# Substitutions in a minibinder against a Ca-activated chloride channel family protein

The surface this binder covers is made of strands and loops, with aromatic and aliphatic side chains lying among polar and charged ones. It belongs to a Ca-activated chloride channel family protein from Pseudomonadota, and the binder is a helical miniprotein of 94 residues.

Target sequence: MASQPIEVTEPEVTVAAPAQVRIGDPIPVTWTGTVSGNDYVTIVPLGTAEGTRESHFRVRDKQEDTLSAPSQTGLYEVRYVLDEGDRTLARTQVEVLAEDAALQSGATLEAPERAAAGSTVEIGWSVAERSADQRITIARADQAIFTWASAVKIEGEGPVSLTLPDDPGAYEIRFLDLTAQDVLARKTIAVE

Starting binder: SSLIERLASELIKALEEMAEYVLGGKDDKTIRYTLEELRRYAEEGRYDRVMHLAEFVFMKLQLIAAEDPELDVIESEIRIDGLKERVREEIKNQ

Backbone model:
Amino acid sequence: MASQPIEVTEPEVTVAAPAQVRIGDPIPVTWTGTVSGNDYVTIVPLGTAEGTRESHFRVRDKQEDTLSAPSQTGLYEVRYVLDEGDRTLARTQVEVLAEDAALQSGATLEAPERAAAGSTVEIGWSVAERSADQRITIARADQAIFTWASAVKIEGEGPVSLTLPDDPGAYEIRFLDLTAQDVLARKTIAVE
Amino acid sequence: SSLIERLASELIKALEEMAEYVLGGKDDKTIRYTLEELRRYAEEGRYDRVMHLAEFVFMKLQLIAAEDPELDVIESEIRIDGLKERVREEIKNQ
Repeated sequence: MASQPIEVTEPEVTVAAPAQVRIGDPIPVTWTGTVSGNDYVTIVPLGTAEGTRESHFRVRDKQEDTLSAPSQTGLYEVRYVLDEGDRTLARTQVEVLAEDAALQSGATLEAPERAAAGSTVEIGWSVAERSADQRITIARADQAIFTWASAVKIEGEGPVSLTLPDDPGAYEIRFLDLTAQDVLARKTIAVE
Repeated sequence: SSLIERLASELIKALEEMAEYVLGGKDDKTIRYTLEELRRYAEEGRYDRVMHLAEFVFMKLQLIAAEDPELDVIESEIRIDGLKERVREEIKNQ
């Protein structure tokens, strides 16, 4: 198709936010090209009608501020909206994950789907950036992420050896970053 | 104030008291900043974040305490475990 739309000079506004957050996380938002201090930034479910305003802030003379993540998981859109006429000038997509979900970190785990109770297994791992304290842990699948039955601190390269609990059940292997205070990857394992 | 607000405040207070005991007056910036965040999240009613960071602080304090045989944290652990369970239960009731 070769047609040209009627050209209208639009304000050049950008807006940025993290691609993923958890329920209840702060969502840091930055923007450029402010048209009016009364313009606002809001977050709404993807596909919501234009002009819909929920949790929001006015941009004023700032270039950054924070939204609270919505209370339901799903795909959302952060919108910079022109105060006059409620026209969206910029948007970016944010996925809201459950409060216990791992965020994307470039981390991976290589582990068996099942193994014998009390055995020692090799756990492969990779991560985009090392930190001062990263650990491979195992806990029951329903335990809080910073609780474990066994843990190995990553000190060098290559797989870690992790001894599995003696009690059979549904467990989870977790790649934790105690510097970032979060889980980087998780994988279930059946201990039999 | 609501029950969940009171329970979250009690949990944070218990963690602060355990930190004072375990750290012995030494400054640990990670623990200090995380406790400040806990208070802020509780004021905002974000109890899932309170639980997440409370679990983190509790784990850090337990690791530090484990390195000093003269520290006895059993009463703190019992109190905090009880408060965590009550907060979790109340979150489900929201």

Every structure and outcome here is computed by a predictive model, and none is measured in an assay.

At the start, the binder's helix 3 supplies most of the interface: its H52, E55, F56, M59 and L63 lie across target A144, F146, W148, L178 and Q181. Binder T34, on helix 2, hydrogen-bonds to target Q181. Each candidate is built on and compared with the reference, meaning the best design so far.

## R88->Y

Binder R88, on helix 4, has no consistent contact with the target. The R88->Y form is predicted to grip the target more tightly, and it becomes the reference. The tyrosine only grazes target A144, too little to explain the gain convincingly.

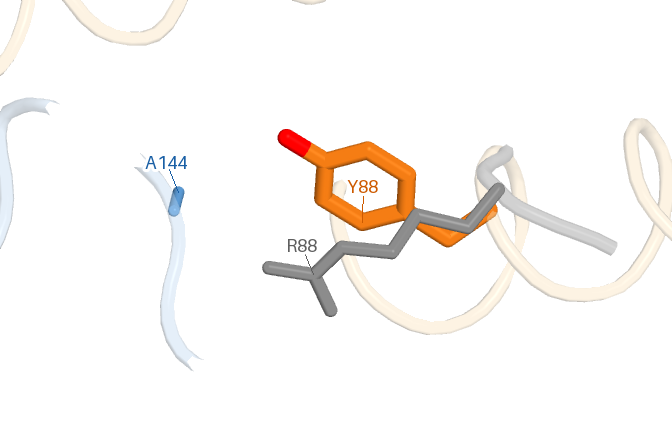
R88->Y beside target A144, with the old side chain in gray, the new one in orange and target residues in blue. Throughout, dashed lines are the polar contacts of just the one model drawn; the description keeps to bonds found in a majority of the models.

## R49->A

Binder R49, on helix 3, has no regular partner on the target in this reference. Modeling suggests that with R49->A the binder loses much of its affinity, so arginine stays. The variant cannot be placed reliably on the target, and the contacts do not explain why.

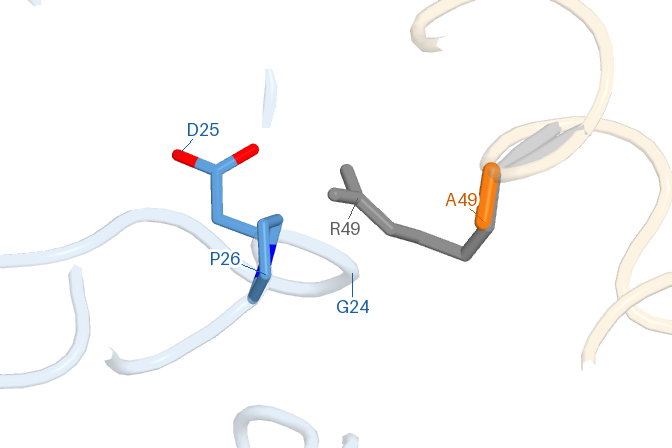
R49->A laid onto the earlier pose, with target G24, D25 and P26.

## Y41->W + F56->Q

Binder Y41, on helix 2, makes no lasting target contact, while F56, on helix 3, rests against target F146, L178 and Q181. The computed verdict on the pair is a large loss, and neither is kept. No dependable bound arrangement emerges. Polar glutamine plausibly suits this largely hydrophobic patch poorly, but its effect cannot be separated from the tryptophan's.

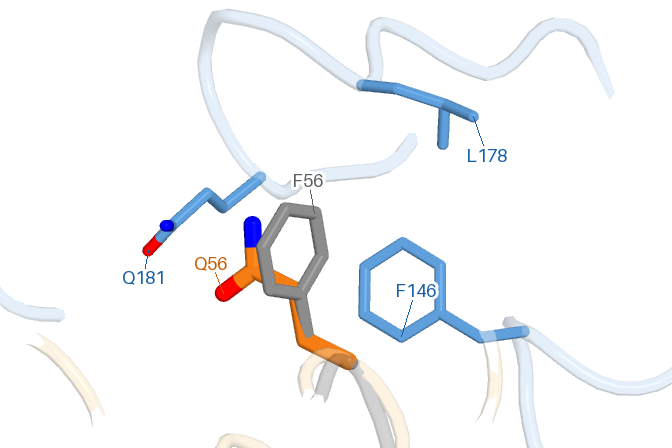
F56->Q laid onto the earlier pose, with target F146, L178 and Q181.

## D48->K

Binder D48 sits early in helix 3, without a stable target contact. For D48->K, the predicted outcome is a gain of affinity, and the lysine is carried forward.

K48 lies against target E99. Nearby, binder R46 now forms a salt bridge with target D25 and leans on target G24, hydrogen-bonding to its backbone. Replacing aspartate may help this stretch settle beside an acidic surface in this pose, though that need not make a positive charge essential.

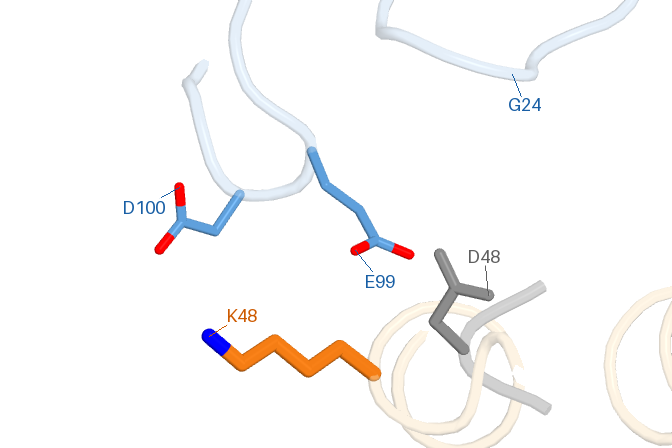
D48->K with target G24, E99 and D100.

## L63->E

Binder L63, toward the far end of helix 3, just brushes target R135 in the reference. The L63->E form is expected to hold the target far less tightly, and leucine stays. The model finds no trustworthy placement, and so faint an original contact leaves the size of the loss unexplained.

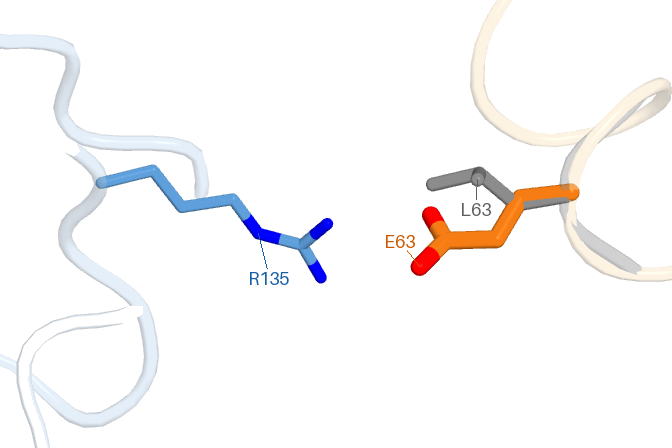
L63->E laid onto the earlier pose, with target R135.

## Y41->W + E55->H

Binder Y41 now lightly touches target D25, and binder E55, on helix 3, lies against target A144 and F146. Modeling suggests that the two substitutions together cost a great deal of affinity, and the reference stands. The resulting complex is too uncertain to read. Y41->W has appeared only in pairs, so either substitution, or both, could be responsible.

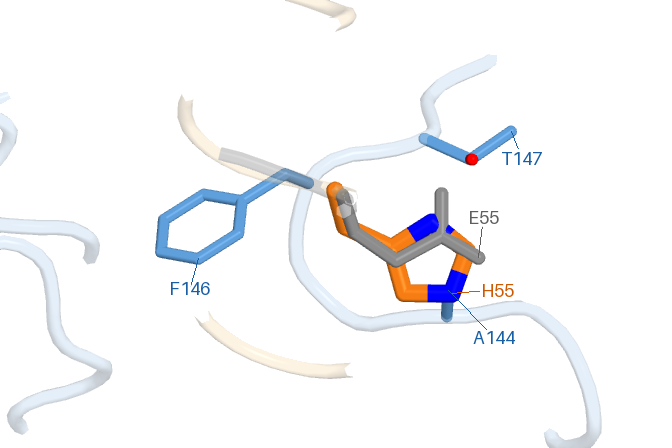
E55->H laid onto the earlier pose, with target A144, F146 and T147.

## F56->S

This candidate changes only binder F56, whose ring meets target F146, L178 and Q181. The verdict is a large predicted loss, so phenylalanine remains. No reliable pose results. Serine is small and polar, and probably leaves bare the hydrophobic surface that the ring covers.

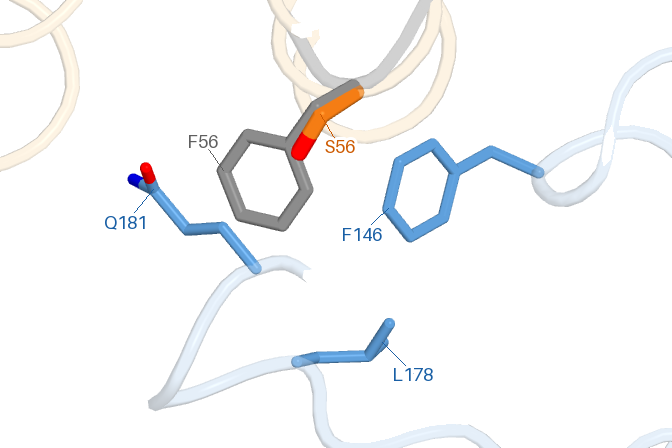
F56->S laid onto the earlier pose, with target F146, L178 and Q181.

## F56->L

Here leucine replaces the same binder ring against target F146, L178 and Q181. The predicted outcome is a steep loss of affinity, and the reference is unchanged. Again the binder has no convincing placement. Leucine is hydrophobic, so that property alone seems insufficient; the site probably favors the reach and flat face of an aromatic ring.

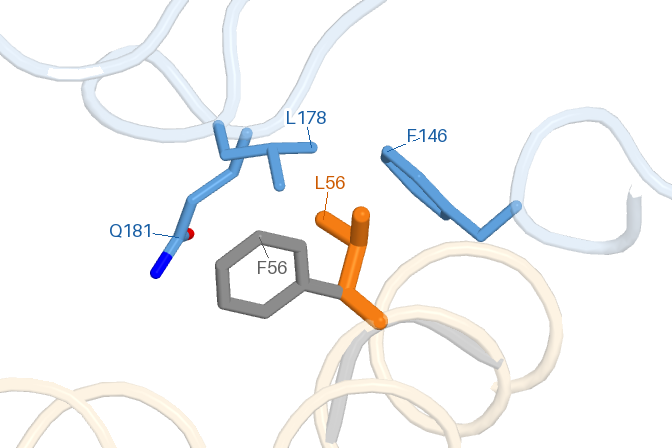
F56->L laid onto the earlier pose, with target F146, L178 and Q181.

## L53->K

Binder L53, on helix 3, makes only glancing contact with target Q181. The L53->K form grips the target more tightly in the model and becomes the reference. The lysine hydrogen-bonds to target Q181. Its long chain ends in a donor that suits a glutamine amide, so it likely turns a marginal contact into a specific one.

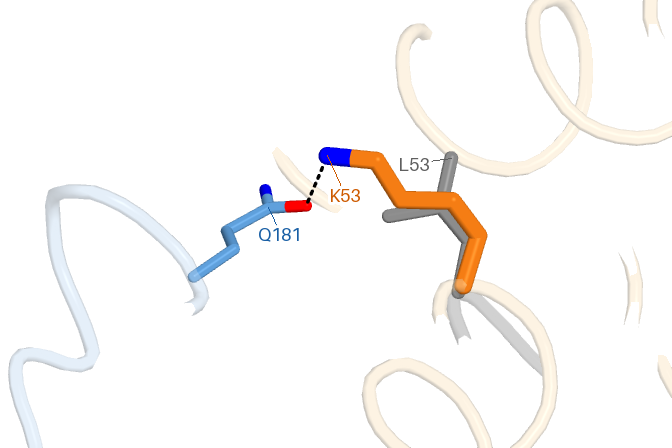
L53->K with target Q181.

## L63->E with K53 present

In the current reference, binder L63 rests on target W148. Modeling suggests that with L63->E the binder retains about the same affinity, so the reference keeps leucine.

The glutamate forms a salt bridge with target R135. However, binder K60 now sits near that same positive residue, and binder K48 loses its salt bridge to target D100. These effects may roughly cancel. The same substitution carries a heavy predicted cost without K53, which suggests that tolerance here depends on the rest of the interface.

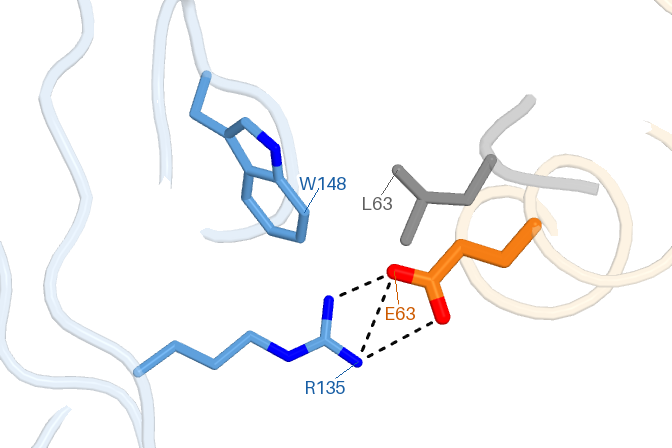
L63->E with target R135 and W148.

## F56->M + Y88->I

Binder F56 covers target F146, L178 and Q181, while binder Y88 skims target A144. The computed verdict is a severe loss, and both substitutions are dropped. There is no credible pose to inspect. The result agrees with the other replacements of F56, but this candidate also removes a favorable tyrosine, so the cost cannot be assigned to either alone.

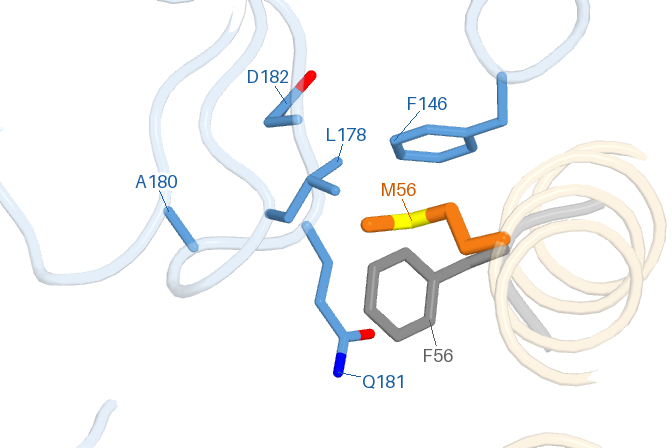
F56->M laid onto the earlier pose, with target F146, L178, A180, Q181 and D182.

## R49->D

Binder R49 now lies against target E99, close to the like charge of target R22. For R49->D, the prediction is a loss of affinity, and arginine is retained.

The aspartate hardly reaches target E99, and the binder shifts. Its R46 loses the packing and backbone hydrogen bond at target G24 and the salt bridge to target D25. Binder Y33 gains contact with target T66, while binder K29 approaches target K62, another positive charge. Since alanine also fares poorly, arginine's length or charge may help position this region.

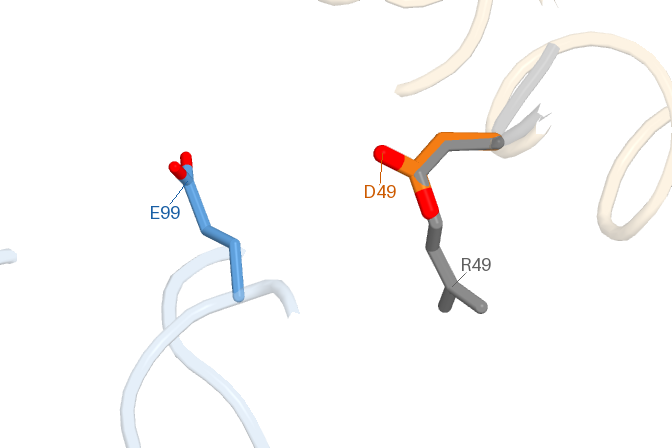
R49->D with target E99, the old binder laid onto the new pose.

## E55->I

Binder E55 sits against A144 and F146 in a target loop. The E55->I form is predicted to bind far less tightly and is set aside. Isoleucine touches the same residues, and binder R46 adds contact with target E99, so the contacts do not account for the loss. Glutamate's charge or unbranched reach may matter.

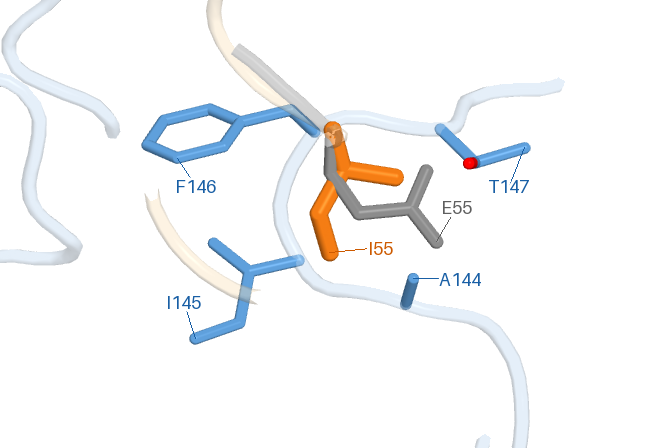
E55->I with target A144, I145, F146 and T147.

## L38->A + K48->E

Binder L38, on helix 2, has no persistent target contact, whereas binder K48 forms a salt bridge with target D100. Modeling suggests that the pair gains affinity, and both substitutions enter the reference.

Neither new side chain consistently touches the target, but the binder repositions. Its R46 gives up contacts with target I23 and G24. On helix 2, binder K29 gains a salt bridge to target D65 and contact with target T66, and binder T30 meets target P26. Closer engagement of helix 2 may outweigh what is lost, although neither substitution can be credited separately.

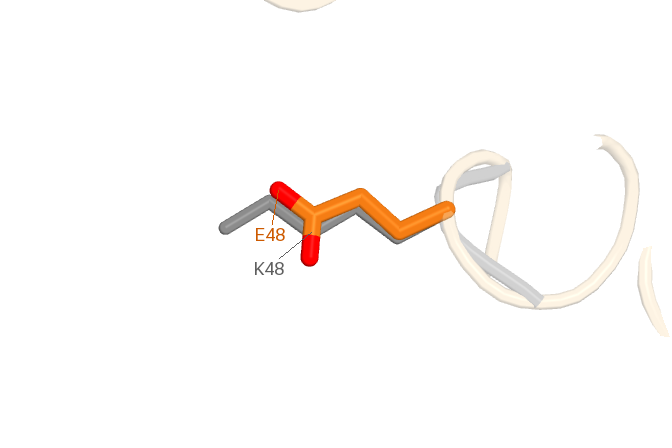
K48->E, the old binder laid onto the new pose, with no target residue close enough to draw.

## Y33->K + E55->D

Binder Y33, on helix 2, now spreads over target P26, T66, L67 and S68, and binder E55 still meets target A144 and F146. The verdict is a large computed loss, and the reference holds.

K33 finds no stable partner, while D55 keeps the glutamate's neighbors. As the pose moves, binder K29, T30 and E37 lose their packing against target T66, P26 and G24, respectively. Binder R49 gains contact with target E99, and binder H52 with target I145. Losing the ring may loosen helix 2, but the shorter acid at 55 could also contribute.

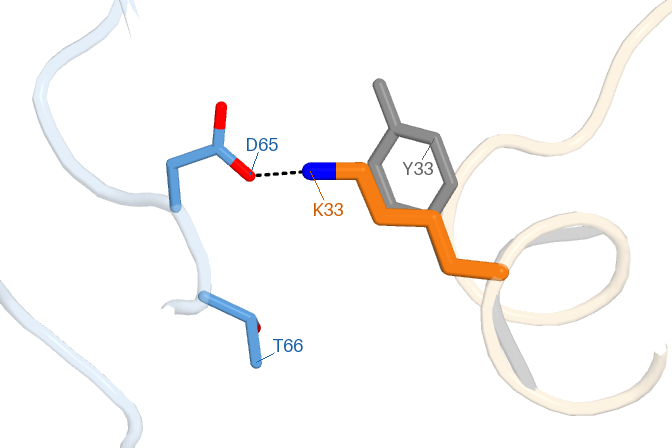
Y33->K with target D65 and T66, the old binder laid onto the new pose.

## L38->A + D48->E + L53->K + R88->Y

The best design overall is the L38->A + K48->E candidate, which differs from the start by these four substitutions. It is predicted to bind far better than the starting binder, and its interface is modelled with confidence.

Final binder: SSLIERLASELIKALEEMAEYVLGGKDDKTIRYTLEEARRYAEEGRYERVMHKAEFVFMKLQLIAAEDPELDVIESEIRIDGLKERVYEEIKNQ

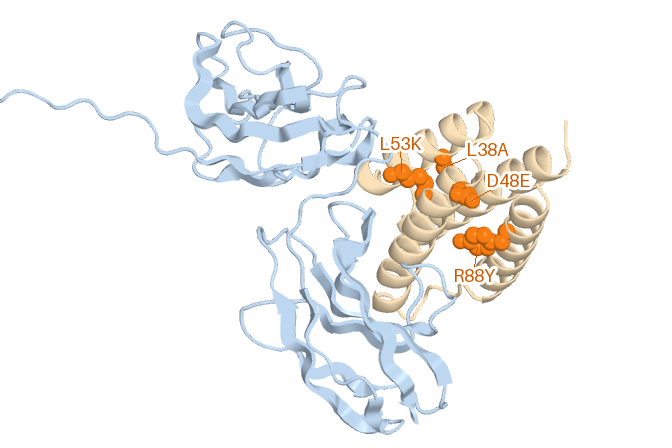
The whole final complex, with the target in pale blue, the binder in pale orange and side chains that differ from the start as orange spheres.

## What this target wants from a binder

The predictions favor a helix 3 that covers target F146, W148 and L178 using binder H52, F56, M59 and L63. Position 56 prefers phenylalanine to the smaller side chains tried, and position 55 does best as glutamate. Hydrogen bonds surround this patch: binder T34 and K53 reach target Q181, and binder H52 bonds to its backbone.

In the best model, helix 2 extends the interface. Binder T30 and the aromatic Y33 lie on the target's strands, binder E37 bonds to the backbone of target D25, and binder Y41 rests on target E99. Basic side chains meet the target's acids: binder K29 pairs with target D65, binder K53 with target D25, and binder R46 with target E99 and D100.

The predictions also favor binder R49, Y88 and the A38 and E48 pair, though none is a main contact in the final model. They argue against shrinking F56 or R49, placing isoleucine at 55, or combining Y33->K with E55->D. Glutamate at 63 is at best neutral, so leucine is the safer choice there.